# Nanobody substitutions against an Enterococcus flavodoxin domain-containing protein

The target was a flavodoxin domain-containing protein from an unclassified Enterococcus, possibly just one domain of it.

Target: MLIYDSKKGGTKEIVQLIADQLKQSVNIFPVDDVQLADHLSDAAQLVFCAPAYAGQLRKPARQFLKKYESAFKEKELYLVNTGIQFDQEKVDVQLENIFPKALYKHAKLTIFAGTITRLEKMNFFERMILKKIFKDENIPFDTHHPYKKINQENIQFLVDKLNSENVYSR

Starting nanobody, numbered sequentially: QVQLVESGGGLVRPGGSLRLSCAASGSVFLIGAMGWYRQAPGKQRELVARILSDGLTNYADSVKGRFTISRDNAKNAVYLQMNSLKPEDTAVYYCNAQLEFVDGYDYWGQGTQVTVSS

In silico complex, binder last:
């Protein structure tokens, strides 16, 4: 079972990219899906994927994890963080701090997956700031293609663990 | 472009109180968190308190129960109420703003001195 929180769709695309590499069919739910609770008891493996904004999970993701912490601790759990990050030292600290401590300690793996960001879906102010940041980082600002900085090594490690553990989550 | 202006620092006796203010201007719609860091001479800058746009707060352990952060979203301002001040609180206090959608690109104020001394 893959559960995600996504503001602009980039995290949803990363979840689909992970799901496409799994040997078995998997159910995918956003955190606000009203049917999610009905399927959670049947799942043996959980992957939770969420972006960080200002060094924290979004409120829907935080509320969801708080509500389902006990249920998640009874499952084989994998945690995935997404986002635009230019400070690699902050990534490791962020992974340790954005998830509830009990779930972070329980999870079999916690990774940073990077980003898929569709620049055309950003508002005017977001694009102006991001354009300046990309210039400072020597990254082309191209609205015709999504900005992709995916940590393929981390995603592959997750996929390999999920495929080797191959427990049906239905 | 975000600009941060701090005020409210000064000299106070131990056990006293101060209230710091920080006003943000410019592209304020993109700020996901605001807060206060402090730096004493010869020490690294450390988090004091921060508040997200949804009201989530984080405090350093050394200030819990003594300091209170609050946010006025209409004014794009944050306030730090500092009670029961100790000499160890002596530092330059910096306002900080963090972007919602990108990590590693923060905005900083110029700092305001807080001195706690007899």
């Amino acid at each position: 079972m893959l559960i995600y929180d996504s503001k602009k769709g980039g995290t949803k695309e990363i979840v689909q990219l992970i799901a496409d590499q799994l040997k078995q069919s998997v159910n995918i739910f956003p955190v606000d899906d009203v049917q999610l609770a009905d399927h959670l008891s049947d799942a043996a493996q959980l992957v939770f994927c969420a972006p960080a904004y200002a060094g924290q999970l979004r409120k829907p993701a935080r509320q969801f994890l708080k509500k389902y912490e006990s249920a998640f601790k009874e499952k084989e759990l994998y945690l995935v963080n997404t986002g635009i990050q230019f400070d690699q030292e902050k990534v490791d600290v962020q992974l340790e701090n954005i998830f509830p401590k009990a779930l972070y300690k329980h999870a079999k793996l916690t990774i940073f997956a990077g980003t898929i960001t569709r620049l055309e879906k950003m508002n005017f102010f977001e694009r102006m700031i991001l354009k300046k940041i990309f210039k400072d980082e020597n990254i082309p600002f191209d609205t015709h293609h999504p900005y992709k900085k995916i940590n393929q090594e981390n995603i592959q490690f997750l996929v390999d663990k999920l495929n080797s553990e191959n427990v049906y989550s239905r | 472009q975000v600009q941060l202006v701090e005020s409210g620092g000064g000299l106070v006796r131990p056990g006293g109180s101060l209230r710091l203010s920080c006003a943000a201007s410019g592209s304020v719609f993109l700020i996901g968190a605001m807060g206060w860091y402090r730096q004493a001479p010869g020490k690294q800058r450390e988090l004091v308190a921060r508040i997200l746009s949804d009201g989530l707060t984080n405090y350093a352990d050394s200030v819990k129960g003594r300091f209170t952060i609050s946010r006025d979203n209409a004014k794009n301002a944050v306030y730090l109420q500092m009670n029961s001040l100790k000499p160890e609180d002596t530092a330059v206090y910096y306002c900080n703003a963090q972007l919602e959608f990108v990590d590693g690109y923060d905005y900083w104020g110029q700092g305001t001195q807080v001195t706690v001394s007899s």

All structures and binding outcomes here were predicted, with no experimental measurements behind them.

## R50N

R50N, in CDR2, was predicted to be very harmful. The arginine had hydrogen-bonded to the backbone of target A54, and asparagine may have been too short to do the same. The variant could not be placed reliably on the target, so the starting design remained the parent.

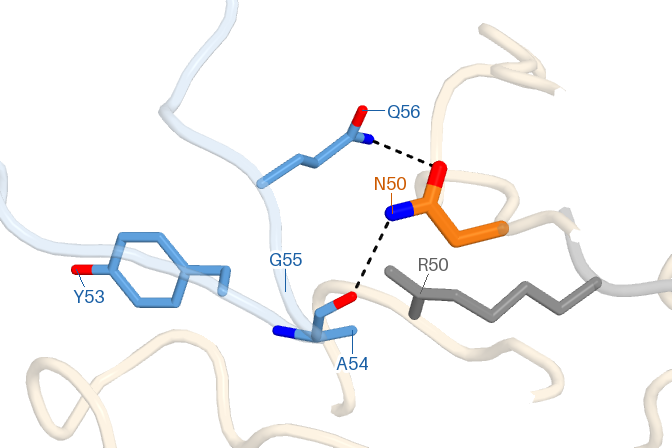
R50N beside target Y53, A54, G55 and Q56, with the old side chain gray, the new one orange and target residues blue. These views use one predicted model apiece and draw its polar contacts as dashes; the text follows the consensus of the predictions, so the two can differ.

## G104N

Computed binding went up with G104N in CDR3. Glycine had only grazed target Q85 and K90, whereas asparagine lay against both and hydrogen-bonded to Q94, plausibly a good use of an amide among polar neighbors. Binder D103 also settled against target G83 and I84, and the backbone bond to target A54 passed from binder E100 to L99. This variant became the parent.

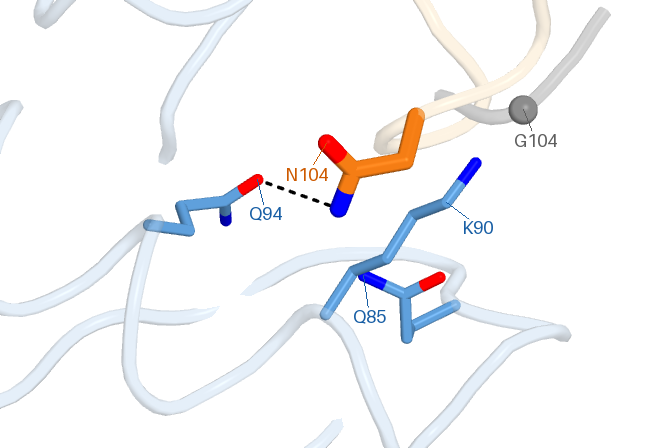
G104N with target Q85, K90 and Q94.

## L52W, D103Y and N104Y

Together, L52W in CDR2 and D103Y and N104Y in CDR3 lowered predicted affinity. The tryptophan kept leucine's contact with target Q56 and added a hydrogen bond to the A54 backbone. In CDR3, however, the tyrosines gave up the hydrogen bonds to target Q94, and the backbone bond to target I84 moved from binder position 103 to V102. Those polar losses may have outweighed the new aromatic contacts, though no single substitution could be blamed. The parent was kept.

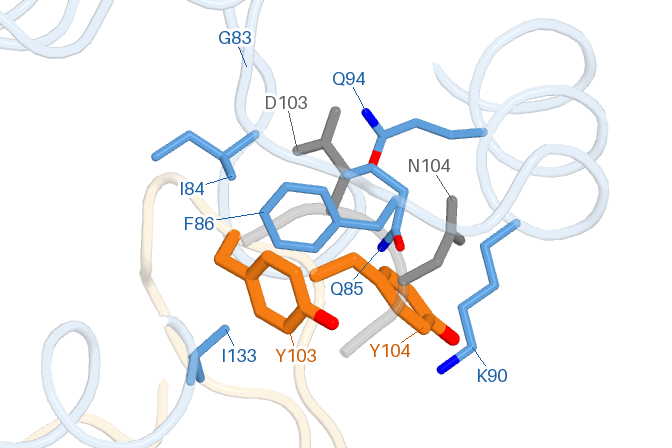
D103Y and N104Y with target G83, I84, Q85, F86, K90, Q94 and I133.

## F29I, N58D and F101M

The combination of F29I, N58D and F101M was predicted to be harmless but brought no gain, and it was not carried forward. In CDR1, isoleucine still touched target F125, while CDR2 position 58 lost only a marginal contact with Q56. In CDR3, methionine kept target E126 and L130, exchanging K7, K8 and Y53 for M122. Retaining hydrophobic side chains at binder positions 29 and 101 may have been enough.

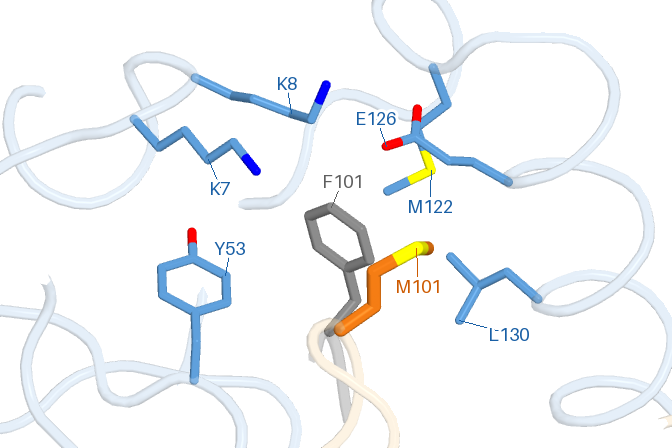
F101M with target K7, K8, Y53, M122, E126 and L130.

## S27E, G32A and N104G

Predicted affinity rose with S27E and G32A in CDR1 plus the reversion N104G. Serine had touched target I129, whereas the longer glutamate reached F125 and M128. Alanine had no lasting contact, and the restored glycine gave up the hydrogen bond to target Q94. Binder V28 gained target I129 and binder I31 gained F125 and E126, as F29 and L30 lost contacts.

This rearrangement of CDR1 may explain the gain, but the substitutions were not tested separately. All three entered the new parent, so asparagine at 104 was evidently dispensable.

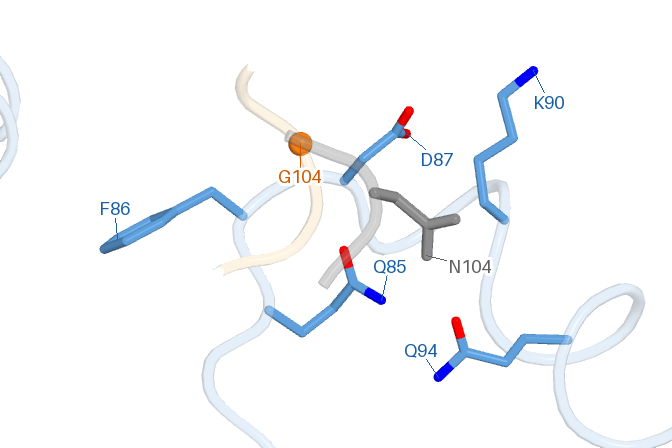
N104G with target Q85, F86, D87, K90 and Q94.

## Y107L

Y107L, at the end of CDR3, was expected to reduce affinity and was dropped. Tyrosine had only brushed target I129, and leucine made no persistent contact. Yet the nanobody shifted, and CDR2 lost its hydrogen bond to target A54, its contact through L52 with Q56 and its salt bridge to R62. The ring may have supported the loop's shape, since its own contact hardly explains the result.

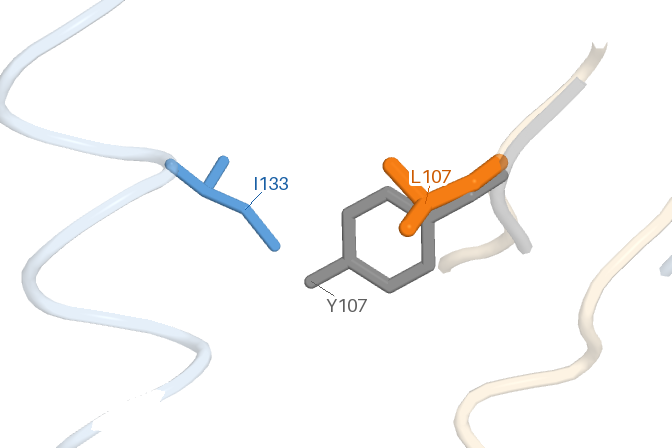
Y107L near target I133, with the old binder laid onto the new pose.

## Q98I

Computed binding went down sharply with Q98I in CDR3, and the parent stood. Both side chains lay against target A54, so the local contacts gave no clear reason. Farther away, binder E27 lost target F125, and CDR2 lost the R62 salt bridge and a Q56 contact. A branched, nonpolar residue near the base of CDR3 may have altered how the loops were presented.

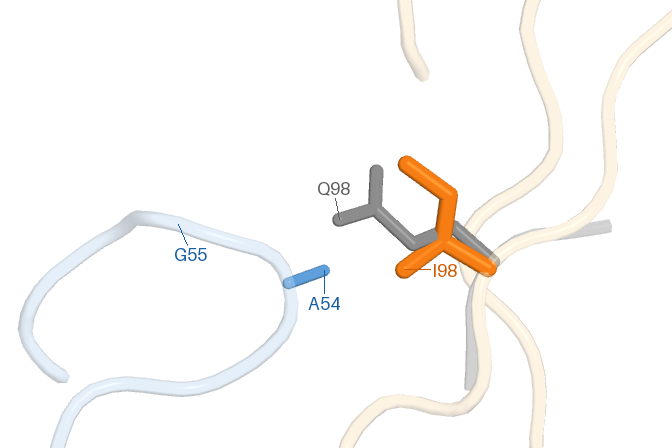
Q98I with target A54 and G55.

## D106S

Predicted affinity was higher with D106S in CDR3. The aspartate had no stable partner on the target, whereas the serine residue made a backbone hydrogen bond to target K90. The nanobody shifted, bringing framework Y37 onto target V93 and N97 and CDR1 A33 onto A54, while binder E27 and V28 lost their contacts. Removing a charge with no partner across the interface may have allowed this new seating. The variant became the parent.

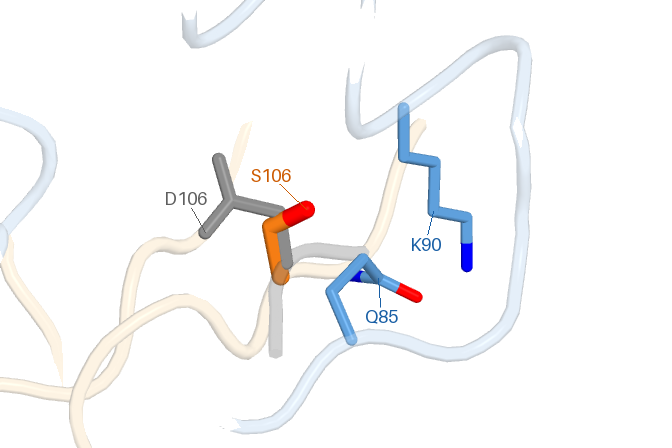
D106S with target Q85 and K90, the old binder laid onto the new pose.

## G104R

G104R was predicted to be harmful and was not kept. In this parent, the glycine made backbone hydrogen bonds to target A52 and Q85. Arginine instead met F86 and I133 and formed a salt bridge with E137, in a different binding pose. Although asparagine had helped in an earlier parent, the close backbone approach here probably left little room for so large a side chain.

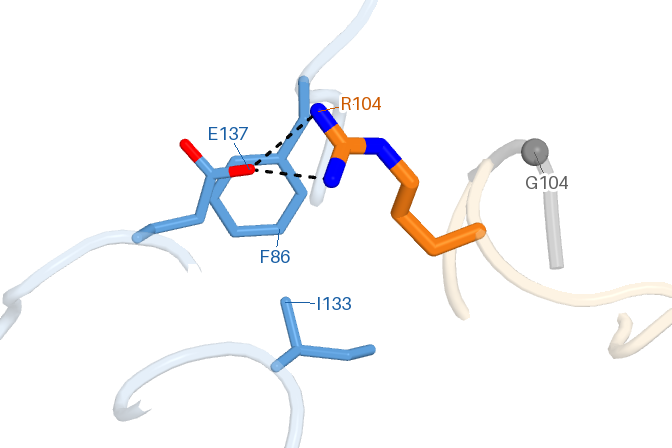
G104R with target F86, I133 and E137, the old binder laid onto the new pose.

## E100L

Predicted affinity fell steeply with E100L in CDR3, leaving the parent in place. Glutamate had rested against target A54, while leucine only skimmed Y53 and A54. That small change did not account for so large a loss, though the site may prefer a polar side chain.

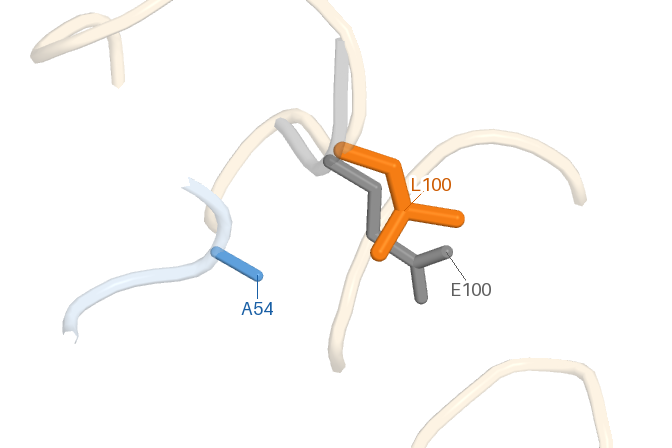
E100L beside target A54.

## Y105R

Y105R in CDR3 was expected to reduce affinity greatly, and it was discarded. Tyrosine had lain against target F86, I133 and E137, hydrogen-bonding to E137 and pairing its backbone with that of I84. Arginine kept I133 and formed a salt bridge with E137, but lost F86 and the backbone bond. The nanobody also shifted, pulling framework Y37 off the target. An ion pair apparently could not replace a ring that served both hydrophobic and polar neighbors.

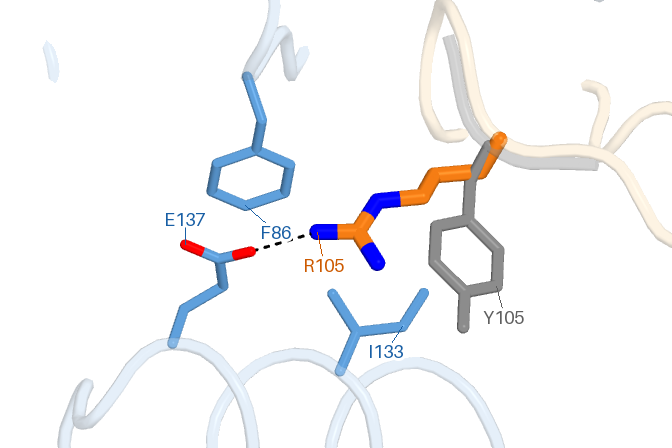
Y105R with target F86, I133 and E137, the old binder laid onto the new pose.

## I31L

Computed binding stayed about level with I31L in CDR1. Isoleucine had touched target F125 and I129, and leucine kept only I129. This hydrophobic patch seemed to tolerate either isomer, and the parent retained isoleucine.

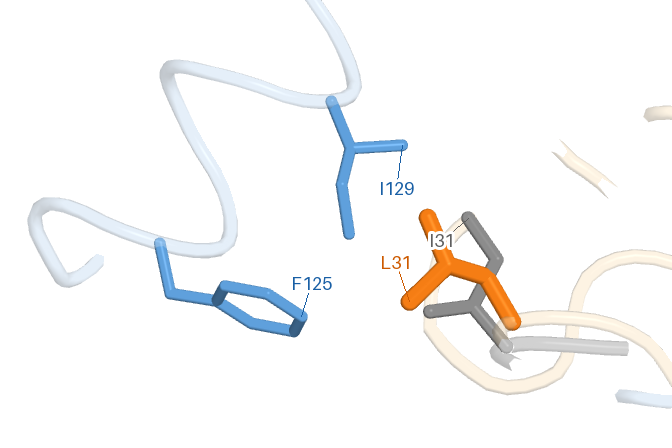
I31L with target F125 and I129.

## R50H, L52R and V102F

Predicted affinity was much lower with R50H, L52R and V102F, and none was carried forward. In CDR2, histidine kept the hydrogen bond to target A54 but lost arginine's bonds to G55 and Q56, while position 52 lost its faint Q56 contact. In CDR3, phenylalanine kept valine's contacts with target I84 and I133 and traded I129 for M122 and L130. Given R50N, losing the arginine was a likely cause, but this variant did not isolate it.

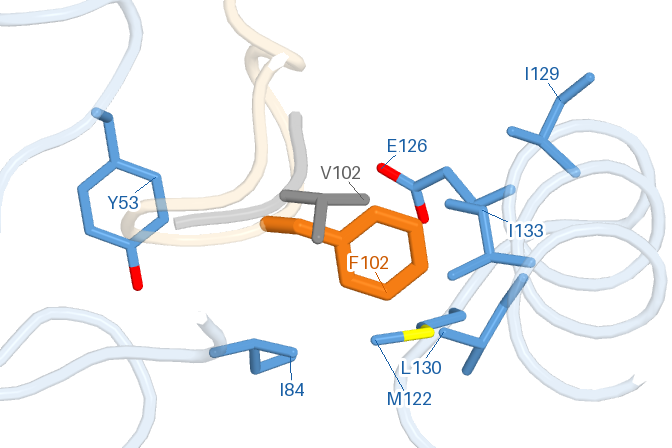
V102F with target Y53, I84, M122, E126, I129, L130 and I133.

## D103L

D103L in CDR3 was predicted to be severely harmful, so the parent stayed. Aspartate had nestled against target P51, Y53 and G83, with its backbone bonded to that of I84. With leucine, no trustworthy binding mode emerged. A short polar residue probably suits this backbone-lined site, consistent with the earlier setback in the variant containing D103Y.

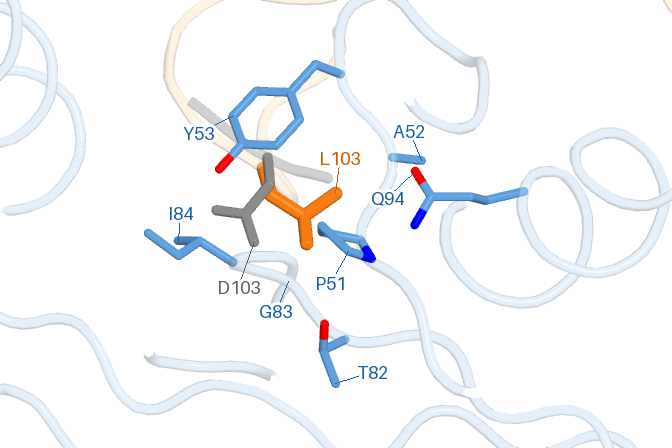
D103L with target P51, A52, Y53, T82, G83, I84 and Q94, the variant laid onto the earlier design's pose.

## R50L

With R50L, computed binding went down a long way, and the substitution was rejected. Arginine had hydrogen-bonded to target Q56 and to the backbones of A54 and G55, whereas leucine merely lay against Q56. Together with the asparagine and histidine variants, this suggested that the site needs both arginine's reach and its multiple hydrogen-bond donors.

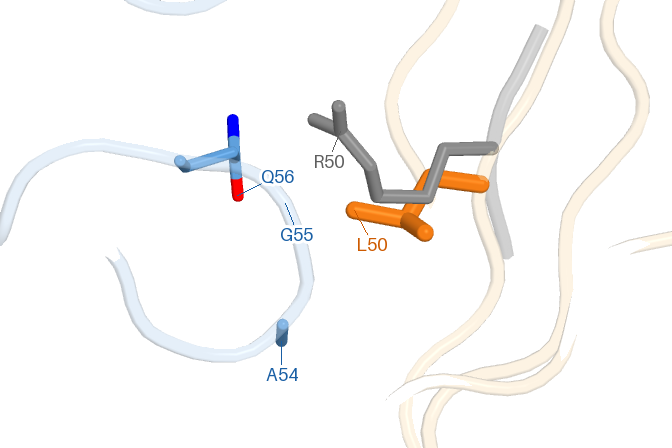
R50L with target A54, G55 and Q56.

## The best design and what the target favors

The best design was the D106S variant, which differed from the start by S27E, G32A and D106S. Its predicted affinity was far higher than the starting nanobody's, and its interface was modelled with confidence.

Final sequence: QVQLVESGGGLVRPGGSLRLSCAASGEVFLIAAMGWYRQAPGKQRELVARILSDGLTNYADSVKGRFTISRDNAKNAVYLQMNSLKPEDTAVYYCNAQLEFVDGYSYWGQGTQVTVSS

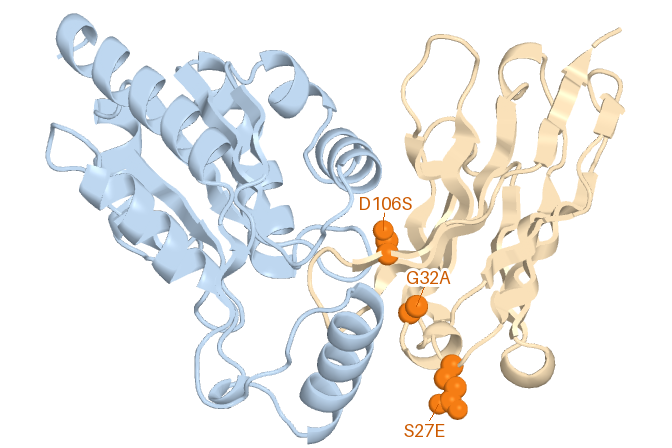
The final complex, with the target pale blue, the binder pale orange and the side chains that differ from the start as orange spheres.

The predictions favored a binder that hydrogen-bonds to the target's loops at A52–Q56 and I84–Q85. Binder R50 did this through its side chain, and L99, D103, G104 and Y105 through their backbones. Arginine was preferred at 50, aspartate at 103, and the polar Q98 and E100 beside target A54. Glycine suited position 104 in the final pose, and serine was favored over aspartate at 106.

Hydrophobic contact came from binder I31, L99, F101 and V102 against the target helix bearing F125, I129 and I133, with some latitude at 31 and possibly 101. Y105 supplied a ring for target F86 and a hydrogen bond for E137. Framework Y37, Q44, R45, L47 and W108 covered the target helix from K90 to N97, though none was varied.

The predictions argued against aliphatic replacements at binder positions 50, 98, 100 and 103, against leucine in place of Y107, and against arginine at 104 or 105, even when it gained a salt bridge to target E137.